# Shaping an antibody interface on FKBP17-3

An arginine on a β-strand of the target meets both chains of an antibody, offering its backbone for hydrogen bonds and its charge for salt bridges. The target is the FKBP-type domain of FKBP17-3, a chloroplast peptidyl-prolyl isomerase from Arabidopsis thaliana. All complexes here are modeled, and the binding outcomes are predicted from them, not measured.

Target: GYLVVFDVKGQVHGTEQVFVDTFGGKGKSLAMVMDSRPYSKGLCQGIEHVLRSMKAGGKRRVIIPPSLGFGDRNVEFGQGLEIPPSATLDYIIEVDTVY

Starting Fv: VH: EVQLVQSGAEVKKPGSSVKVSCKASGYTSDYFLFHWVRQAPGQGLEWIGEIDLDDGETNYNQKFKDRATLTVDKSTSTAYMELSSLRSEDTAVYYCARFKTYTPGLPDEDIWGQGTLVTVSS VL: DIQMTQSPSSVSASVGDRVTITCKASQGIDSFFAWYQQKPGKSPKLLIYAGNTLGSGVPSRFSDSGSGTDFTLTISSLQPEDFATYFCQQESLRSTTFGGGTKVEIK

Co-folded model of the target and the binder:
């Protein structure tokens, strides 16, 4: 699959729990190869679906229900980063480059 | 096609409460985030808050947090906004809306209710 | 807290005129910008989302330019149906703020 480079801020809906944020140099922009699993760094199936429809320079508010996110599982990334079970996920995504 | 249908106009006395309903018709079982926005006569738009139909989670504009209560009834796809301790400056048209948002498999267009006039007078 | 400064508060214009409306936000890097049109007695209607996405049925004479915290709505050739009030909006993950509005009136 092709490669998408993007900035992202991800937050558990209804909370102030931010689990990823690359905007404004807070972290490196992320990259995802389409059709490549498993996902990492707070990314999920729902985000891959949205990225397929985006163009370079595009910016979107994205809301991912648990069924397209992480379902009923508690997802831990280490160092205290985790997404609770049955979480709806809020994202802001801005695509830099599509290769 | 999804429509948002709101309850009818209300006339209230200062100090009372009002509860406005917003039913999402044509909606089946998909995720839906309701926003509430008001507009006083001749004034701009003012966001009150939002509520998730699926789990009832809310975010409020801090201005309204102590007086506004957002709730949902998932079985009827209906959102409610209750505003207490009404004052004359609460006279406004109250809208429910879904803002443009991307979720795979769902429509992404903004949807607004027709508005509900709430008049607060003695 | 996101604050929105929209100007002018009103514009008097003729059919065929180019009309510009500006909004400045206090923050912009991890939020969205949109423009809405509202006619008297009607609900707001999305015109432009995230800079380049026209709302459903919105004609191409409406455009947005700018970035970061400064945005300009342009109506390239004003039509009779464009006499309305226009609002900018900035949306973050947990809150939304609208500009004060700009009323576009017939001259």
């Amino acid at each position: 699959g092709y490669l998408v480079v993007f900035d992202v801020k991800g937050q558990v809906h209804g909370t102030e729990q931010v689990f990823v944020d690359t905007f404004g140099g807070k972290g490196k922009s992320l990259a995802m190869v389409m059709d490549s699993r498993p996902y990492s760094k707070g990314l999920c199936q729902g985000i891959e679906h949205v990225l397929r429809s985006m163009k370079a320079g595009g910016k979107r508010r994205v809301i991912i229900p648990p069924s397209l996110g992480f379902g009923d599982r508690n997802v831990e990334f280490g160092q205290g980063l985790e997404i609770p079970p049955s979480a709806t996920l809020d994202y802001i995504i801005e695509v830099d480059t599509v290769y | 096609e999804v429509q948002l249908v709101q309850s009818g106009a209300e006339v209230k006395k200062p100090g009372s409460s009002v509860k406005v309903s917003c039913k999402a018709s044509g909606y089946t079982s998909d995720y839906f985030l309701f926003h509430w926005v008001r507009q006083a006569p001749g004034q701009g738009l003012e966001w009150i808050g939002e509520i998730d139909l699926d789990d009832g989670e809310t975010n409020y504009n801090q201005k309204f947090k102590d007086r506004a209560t957002l709730t949902v009834d998932k079985s009827t796809s209906t959102a409610y906004m209750e505003l207490s301790s009404l004052r004359s400056e609460d006279t406004a048209v109250y809208y429910c809306a879904r803002f443009k948002t991307y979720t795979p498999g769902l429509p992404d267009e903004d949807i607004w209710g027709q508005g509900t006039l709430v008049t607060v007078s003695s | 807290d996101i604050q929105m400064t929209q100007s002018p508060s009103s514009v008097s214009a003729s059919v065929g005129d180019r009309v510009t409306i500006t909004c400045k936000a206090s923050q912009g890097i991890d939020s969205f910008f949109a423009w809405y049109q509202q006619k008297p007695g009607k609900s707001p209607k999305l015109l432009i989302y995230a800079g380049n996405t026209l709302g459903s049925g919105v004609p191409s004479r409406f455009s947005d330019s700018g970035s970061g915290t400064d945005f300009t709505l342009t109506i390239s050739s004003l039509q009779p149906e464009d006499f309305a009030t226009y609002f900018c909006q900035q949306e973050s993950l947990r809150s939304t703020t609208f500009g004060g509005g700009t009323k576009v009136e017939i001259k």

Binder residues are marked HC (heavy chain) or LC (light chain); unmarked residues, such as that arginine, Arg61, are the target's. Numbering runs sequentially along each chain. Each design is built on and compared with the incumbent, the best so far.

## The HC CDR3 tip and the LC loops

Problem 1. What do HC Y102W and HC T103M do to the starting Fv?

Solution. They are expected to hurt greatly. Originally, HC Tyr102 lies against Arg60 and pairs its backbone with those of Arg61 and Ile63, while HC Thr103 hydrogen-bonds to the Ile63 backbone. The variant cannot be placed reliably. Extra bulk may disrupt the pairing, but neither edit is isolated.

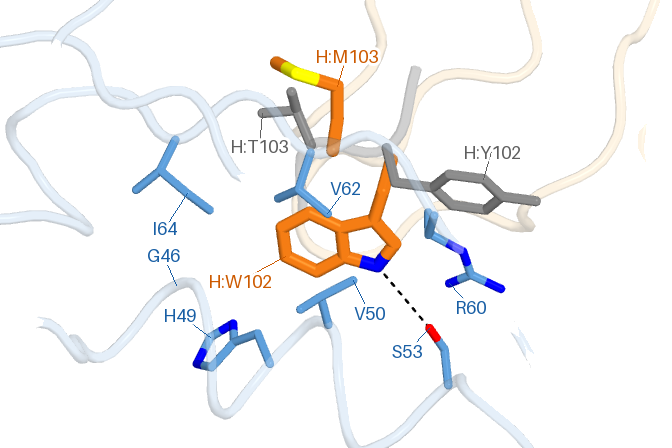
HC Y102W and HC T103M, with old side chains gray, new ones orange and target residues, including Val50, Arg60 and Val62, blue. Throughout, dashed lines are the polar contacts of just the one model drawn; the text counts only contacts that most of the models share.

Problem 2. How do LC S31P and LC L93I fare?

Solution. This pair is also expected to hurt badly, and its pose is uncertain. The LC Ser31 backbone bonds to Lys59, and LC Leu93 nestles among Lys9, Gln11, Arg61, Asp90, Tyr91 and Ile92. Proline could distort its loop, or β-branched isoleucine could fit poorly.

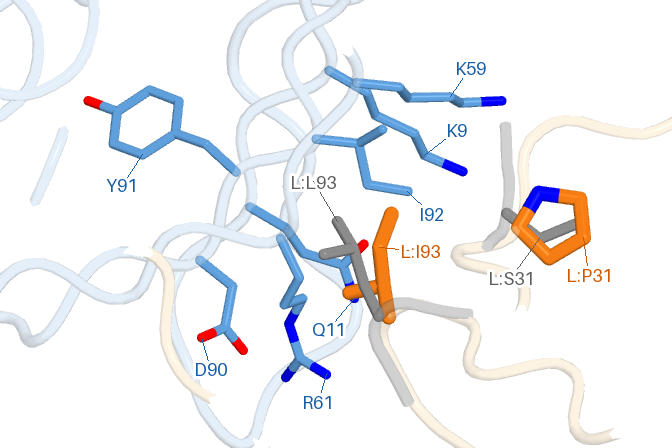
LC S31P and LC L93I, overlaid on the incumbent's pose near Lys59, Arg61 and Ile92.

Problem 3. What if LC L93I comes with LC I29L?

Solution. Again the edits are expected to hurt greatly. In the incumbent, LC Ile29 touches Phe23 and Gly24; the variant has no dependable pose. Suspicion falls on LC L93I, shared with the previous design.

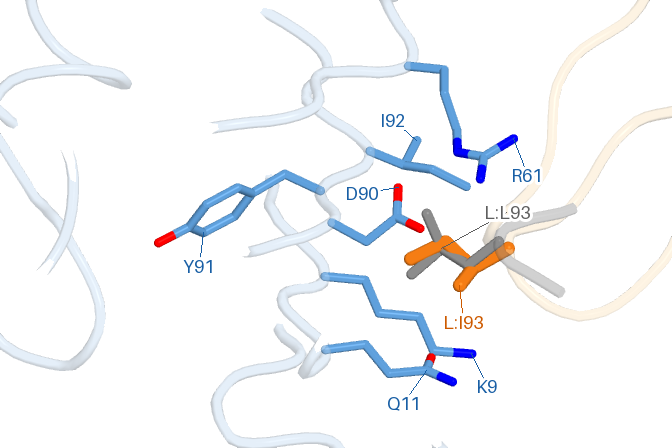
LC L93I among Lys9, Gln11, Arg61, Asp90, Tyr91 and Ile92.

Problem 4. What does HC Y102D do alone?

Solution. It is expected to hurt severely. No trustworthy complex emerges, although aspartate might seem a natural partner for Arg60. The position probably needs nonpolar surface to support its backbone pairing.

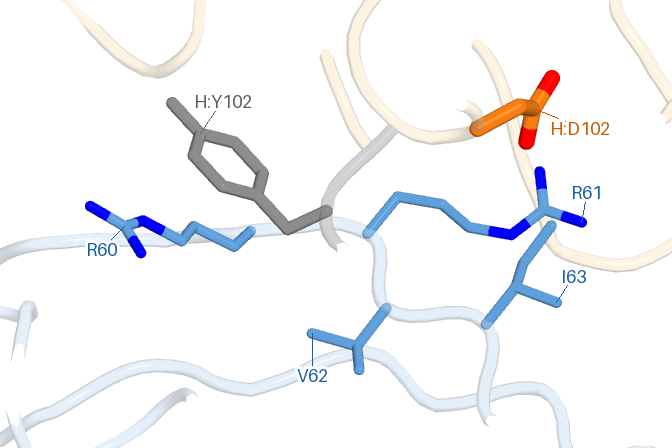
HC Y102D, overlaid on the incumbent's pose beside Arg60 through Ile63.

## Around Lys59 and Arg60

Problem 5. What follows from HC K100I with LC F32V?

Solution. The pair is expected to help greatly, and this design becomes the incumbent. HC Lys100 has no stable contact, whereas the HC Ile100 backbone bonds to Arg60. LC Val32 keeps the phenylalanine's contacts with Lys59 and Arg60 but trades Arg61 for Ile92.

Elsewhere, HC Glu50 gains a salt bridge to Arg61, and HC Thr101 and HC Tyr102 reach Val62. HC Thr103 loses its Ile63 bond, and HC Pro104 leaves His49 and Val50. Removing a positive charge or a bulky ring may ease the approach to this basic strand; the effects cannot be separated.

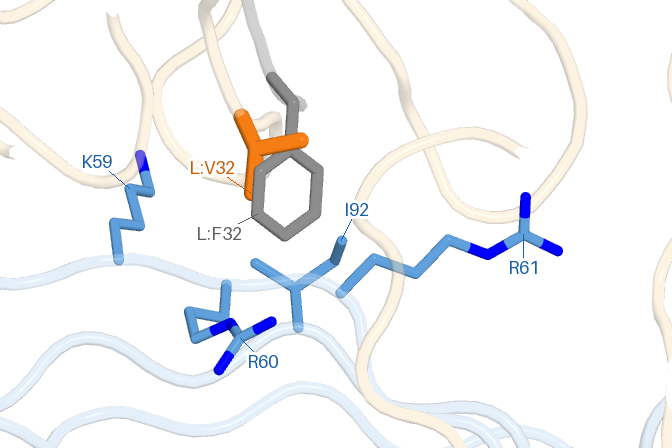
LC F32V beside Lys59, Arg60, Arg61 and Ile92.

Problem 6. How does this incumbent respond to HC Y102D and LC D30W?

Solution. The edits are expected to hurt greatly, leaving no reliable pose. They remove the HC Tyr102 ring from Val50, Arg60 and Val62, and the LC Asp30 charge from Lys9. Given design 4, HC Y102D may be enough to explain it.

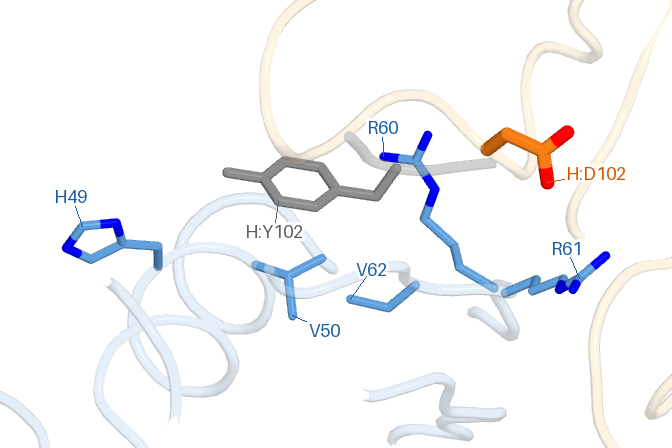
HC Y102D, overlaid on the incumbent's pose near Val50, Arg60 and Val62.

Problem 7. What about HC D108E with LC I29V?

Solution. Together they are expected to hurt. The longer HC Glu108 loses the aspartate's salt bridge to Arg60, and the shorter LC Val29 no longer reaches Phe23. The HC Glu50 bridge and HC Ile100 bond also vanish, despite some new packing elsewhere. Preserving charge evidently does not guarantee preserving geometry.

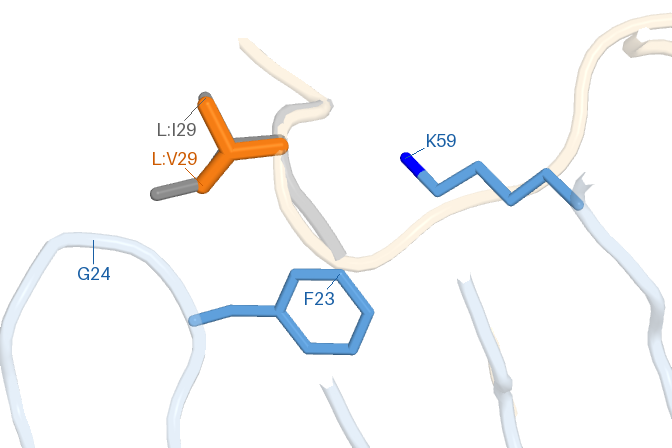
LC I29V near Phe23, Gly24 and Lys59.

Problem 8. What comes of LC D30M and LC S31T?

Solution. They are expected to hurt badly. LC Met30 still rests against Lys9 and Phe23 but cannot form the Lys9 salt bridge. LC Thr31 retains its backbone bond to Lys59, while LC Ile29 loses its own. These losses plausibly outweigh any relief of repulsion between LC Asp30 and Asp21.

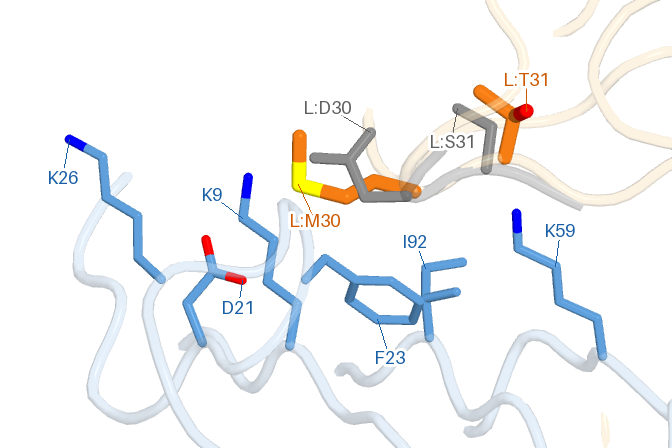
LC D30M and LC S31T near Lys9, Asp21, Phe23 and Lys59.

## The CDR2 loops

Problem 9. What is the effect of HC D52L?

Solution. It is expected to help, and is carried forward into a new incumbent. Both side chains lie against His13, and HC Tyr31 now also touches Thr88. Leucine probably suits this contact because it offers nonpolar surface without the cost of stripping water from a charge.

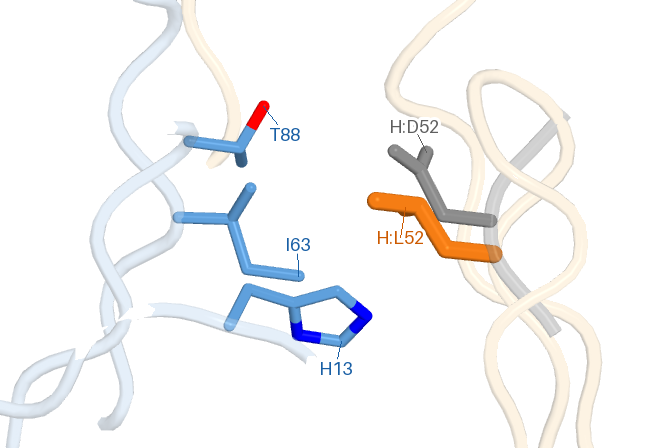
HC D52L with His13, Ile63 and Thr88.

Problem 10. How do HC I100D and LC G51N compare?

Solution. Little change is expected, so the incumbent stays. HC Asp100 preserves the backbone bond to Arg60, suggesting that isoleucine itself is dispensable. Unlike glycine, LC Asn51 bonds to the Gly57 backbone, without evident net benefit.

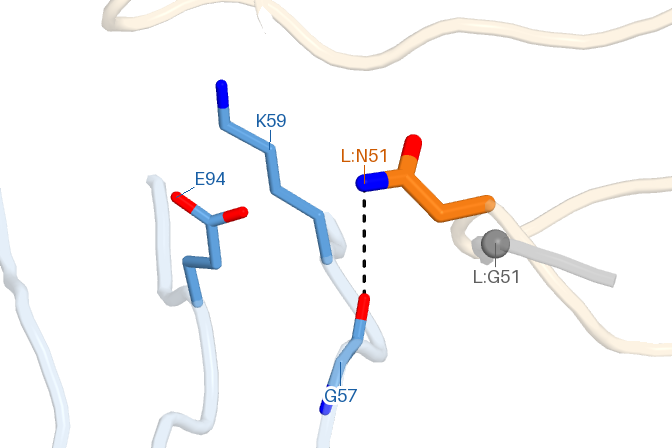
LC G51N near Gly57, Lys59 and Glu94.

Problem 11. And LC G51T alone?

Solution. It is expected neither to help nor to hurt. Threonine also bonds to the Gly57 backbone, and the LC Gly28 backbone gains a bond to Lys59. The contacts do not explain why these additions bring nothing.

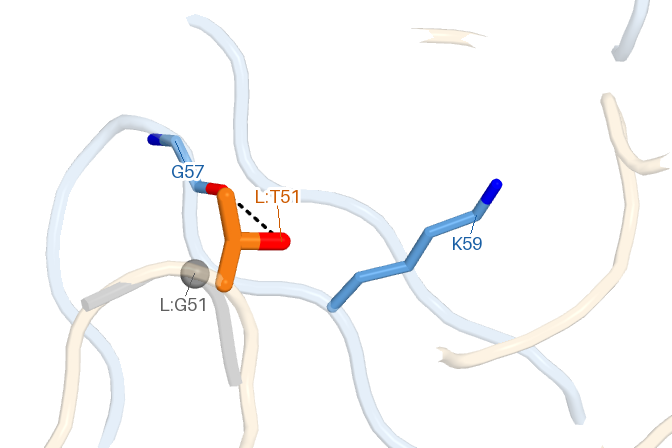
LC G51T beside Gly57 and Lys59.

## HC CDR3 and the CDR1 loops

Problem 12. What happens with HC Y102V and LC G55Q?

Solution. Predicted binding stays about level. HC Val102 keeps the tyrosine's backbone pairing and its contacts with Val50, Arg60 and Val62; LC position 55 has no lasting contact either way. LC Tyr49 gains packing against Arg60 as HC Leu33 and HC Thr101 leave Ile63. Nonpolar, strand-favoring valine apparently supplies what aspartate cannot.

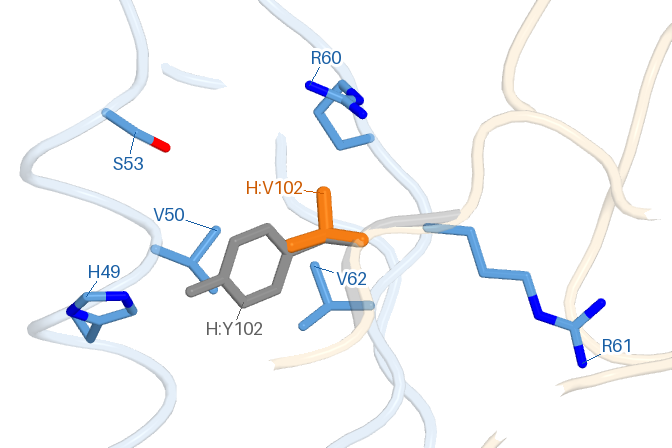
HC Y102V near Val50, Arg60, Arg61 and Val62.

Problem 13. What does LC I29L do by itself?

Solution. No real difference is expected. Leucine gives up Phe23 but keeps the backbone bond to Lys59. This further implicates LC L93I in design 3, although the background has since changed.

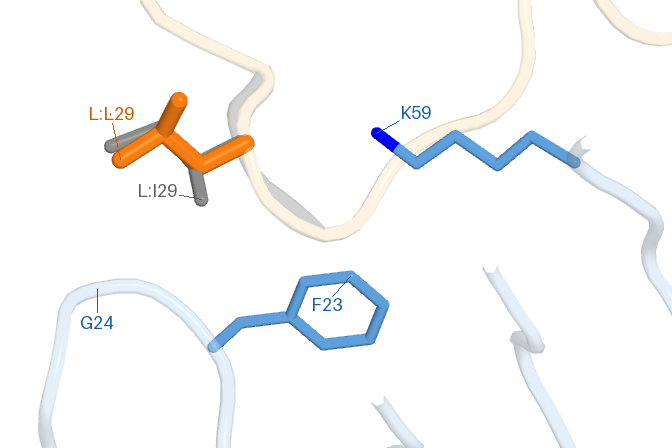
LC I29L with Phe23, Gly24 and Lys59.

Problem 14. How do HC I100E and LC S31D fare?

Solution. The pair is expected to be neutral. Their backbone bonds, to Arg60 and Lys59 respectively, persist, which may explain the tolerance. LC Asp30 loses packing against Lys9, as does LC Arg94 against Glu16.

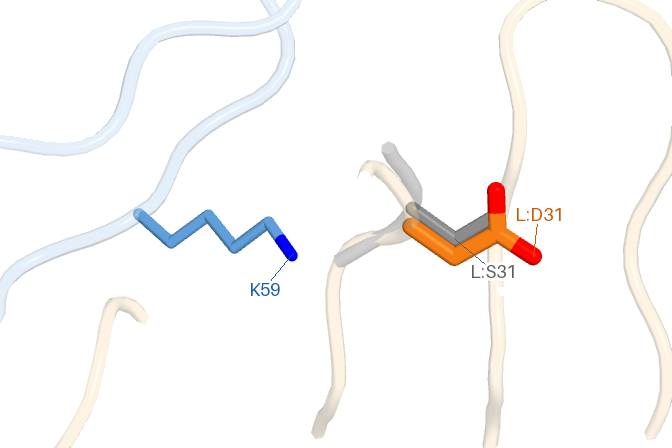
LC S31D beside Lys59.

Problem 15. What results from HC Y31F with HC Y102V?

Solution. Binding is expected to remain much the same. HC Phe31 keeps the tyrosine's contacts with Pro65, Pro66 and Thr88, though it and HC Leu33 lose Ile63. HC Val102 again preserves packing and pairing, so neither tyrosine hydroxyl appears essential.

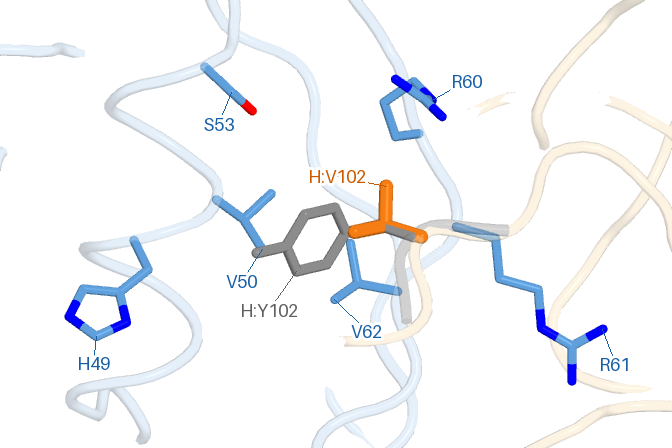
HC Y102V with His49, Val50, Arg60 and Val62.

## The whole interface

The best overall is design 9, carrying HC D52L, HC K100I and LC F32V. It is predicted to bind far better than the start, with a confidently modeled interface.

Final Fv: VH: EVQLVQSGAEVKKPGSSVKVSCKASGYTSDYFLFHWVRQAPGQGLEWIGEILLDDGETNYNQKFKDRATLTVDKSTSTAYMELSSLRSEDTAVYYCARFITYTPGLPDEDIWGQGTLVTVSS VL: DIQMTQSPSSVSASVGDRVTITCKASQGIDSVFAWYQQKPGKSPKLLIYAGNTLGSGVPSRFSDSGSGTDFTLTISSLQPEDFATYFCQQESLRSTTFGGGTKVEIK

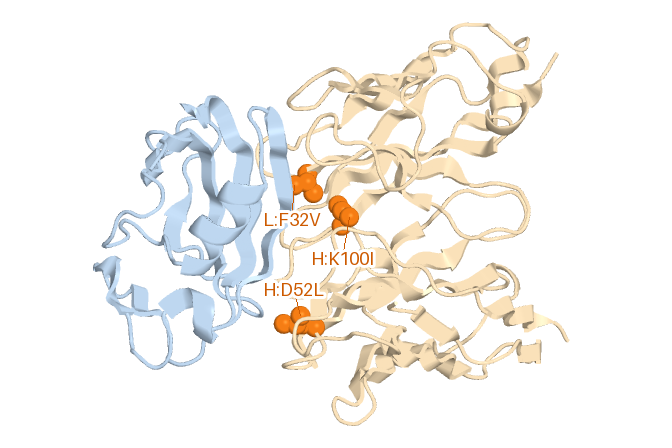
The final complex, with the target pale blue, the binder pale orange and side chains differing from the start as orange spheres.

The predictions favor backbone pairing with Arg61 and Ile63, supported by tyrosine or valine at HC position 102. Acidic partners meet the target's basic residues: HC Asp108 for Arg60, HC Glu50 and LC Glu91 for Arg61, and LC Asp30 for Lys9. Leucine is favored at HC position 52 and probably at LC position 93, as is valine at LC position 32 combined with replacement of HC Lys100, where isoleucine and acidic residues appear comparable.

The predictions argue against aspartate at HC position 102. Less certainly, because the edits come in pairs, they disfavor added bulk at the HC CDR3 tip, isoleucine at LC position 93, and edits that break the salt bridges.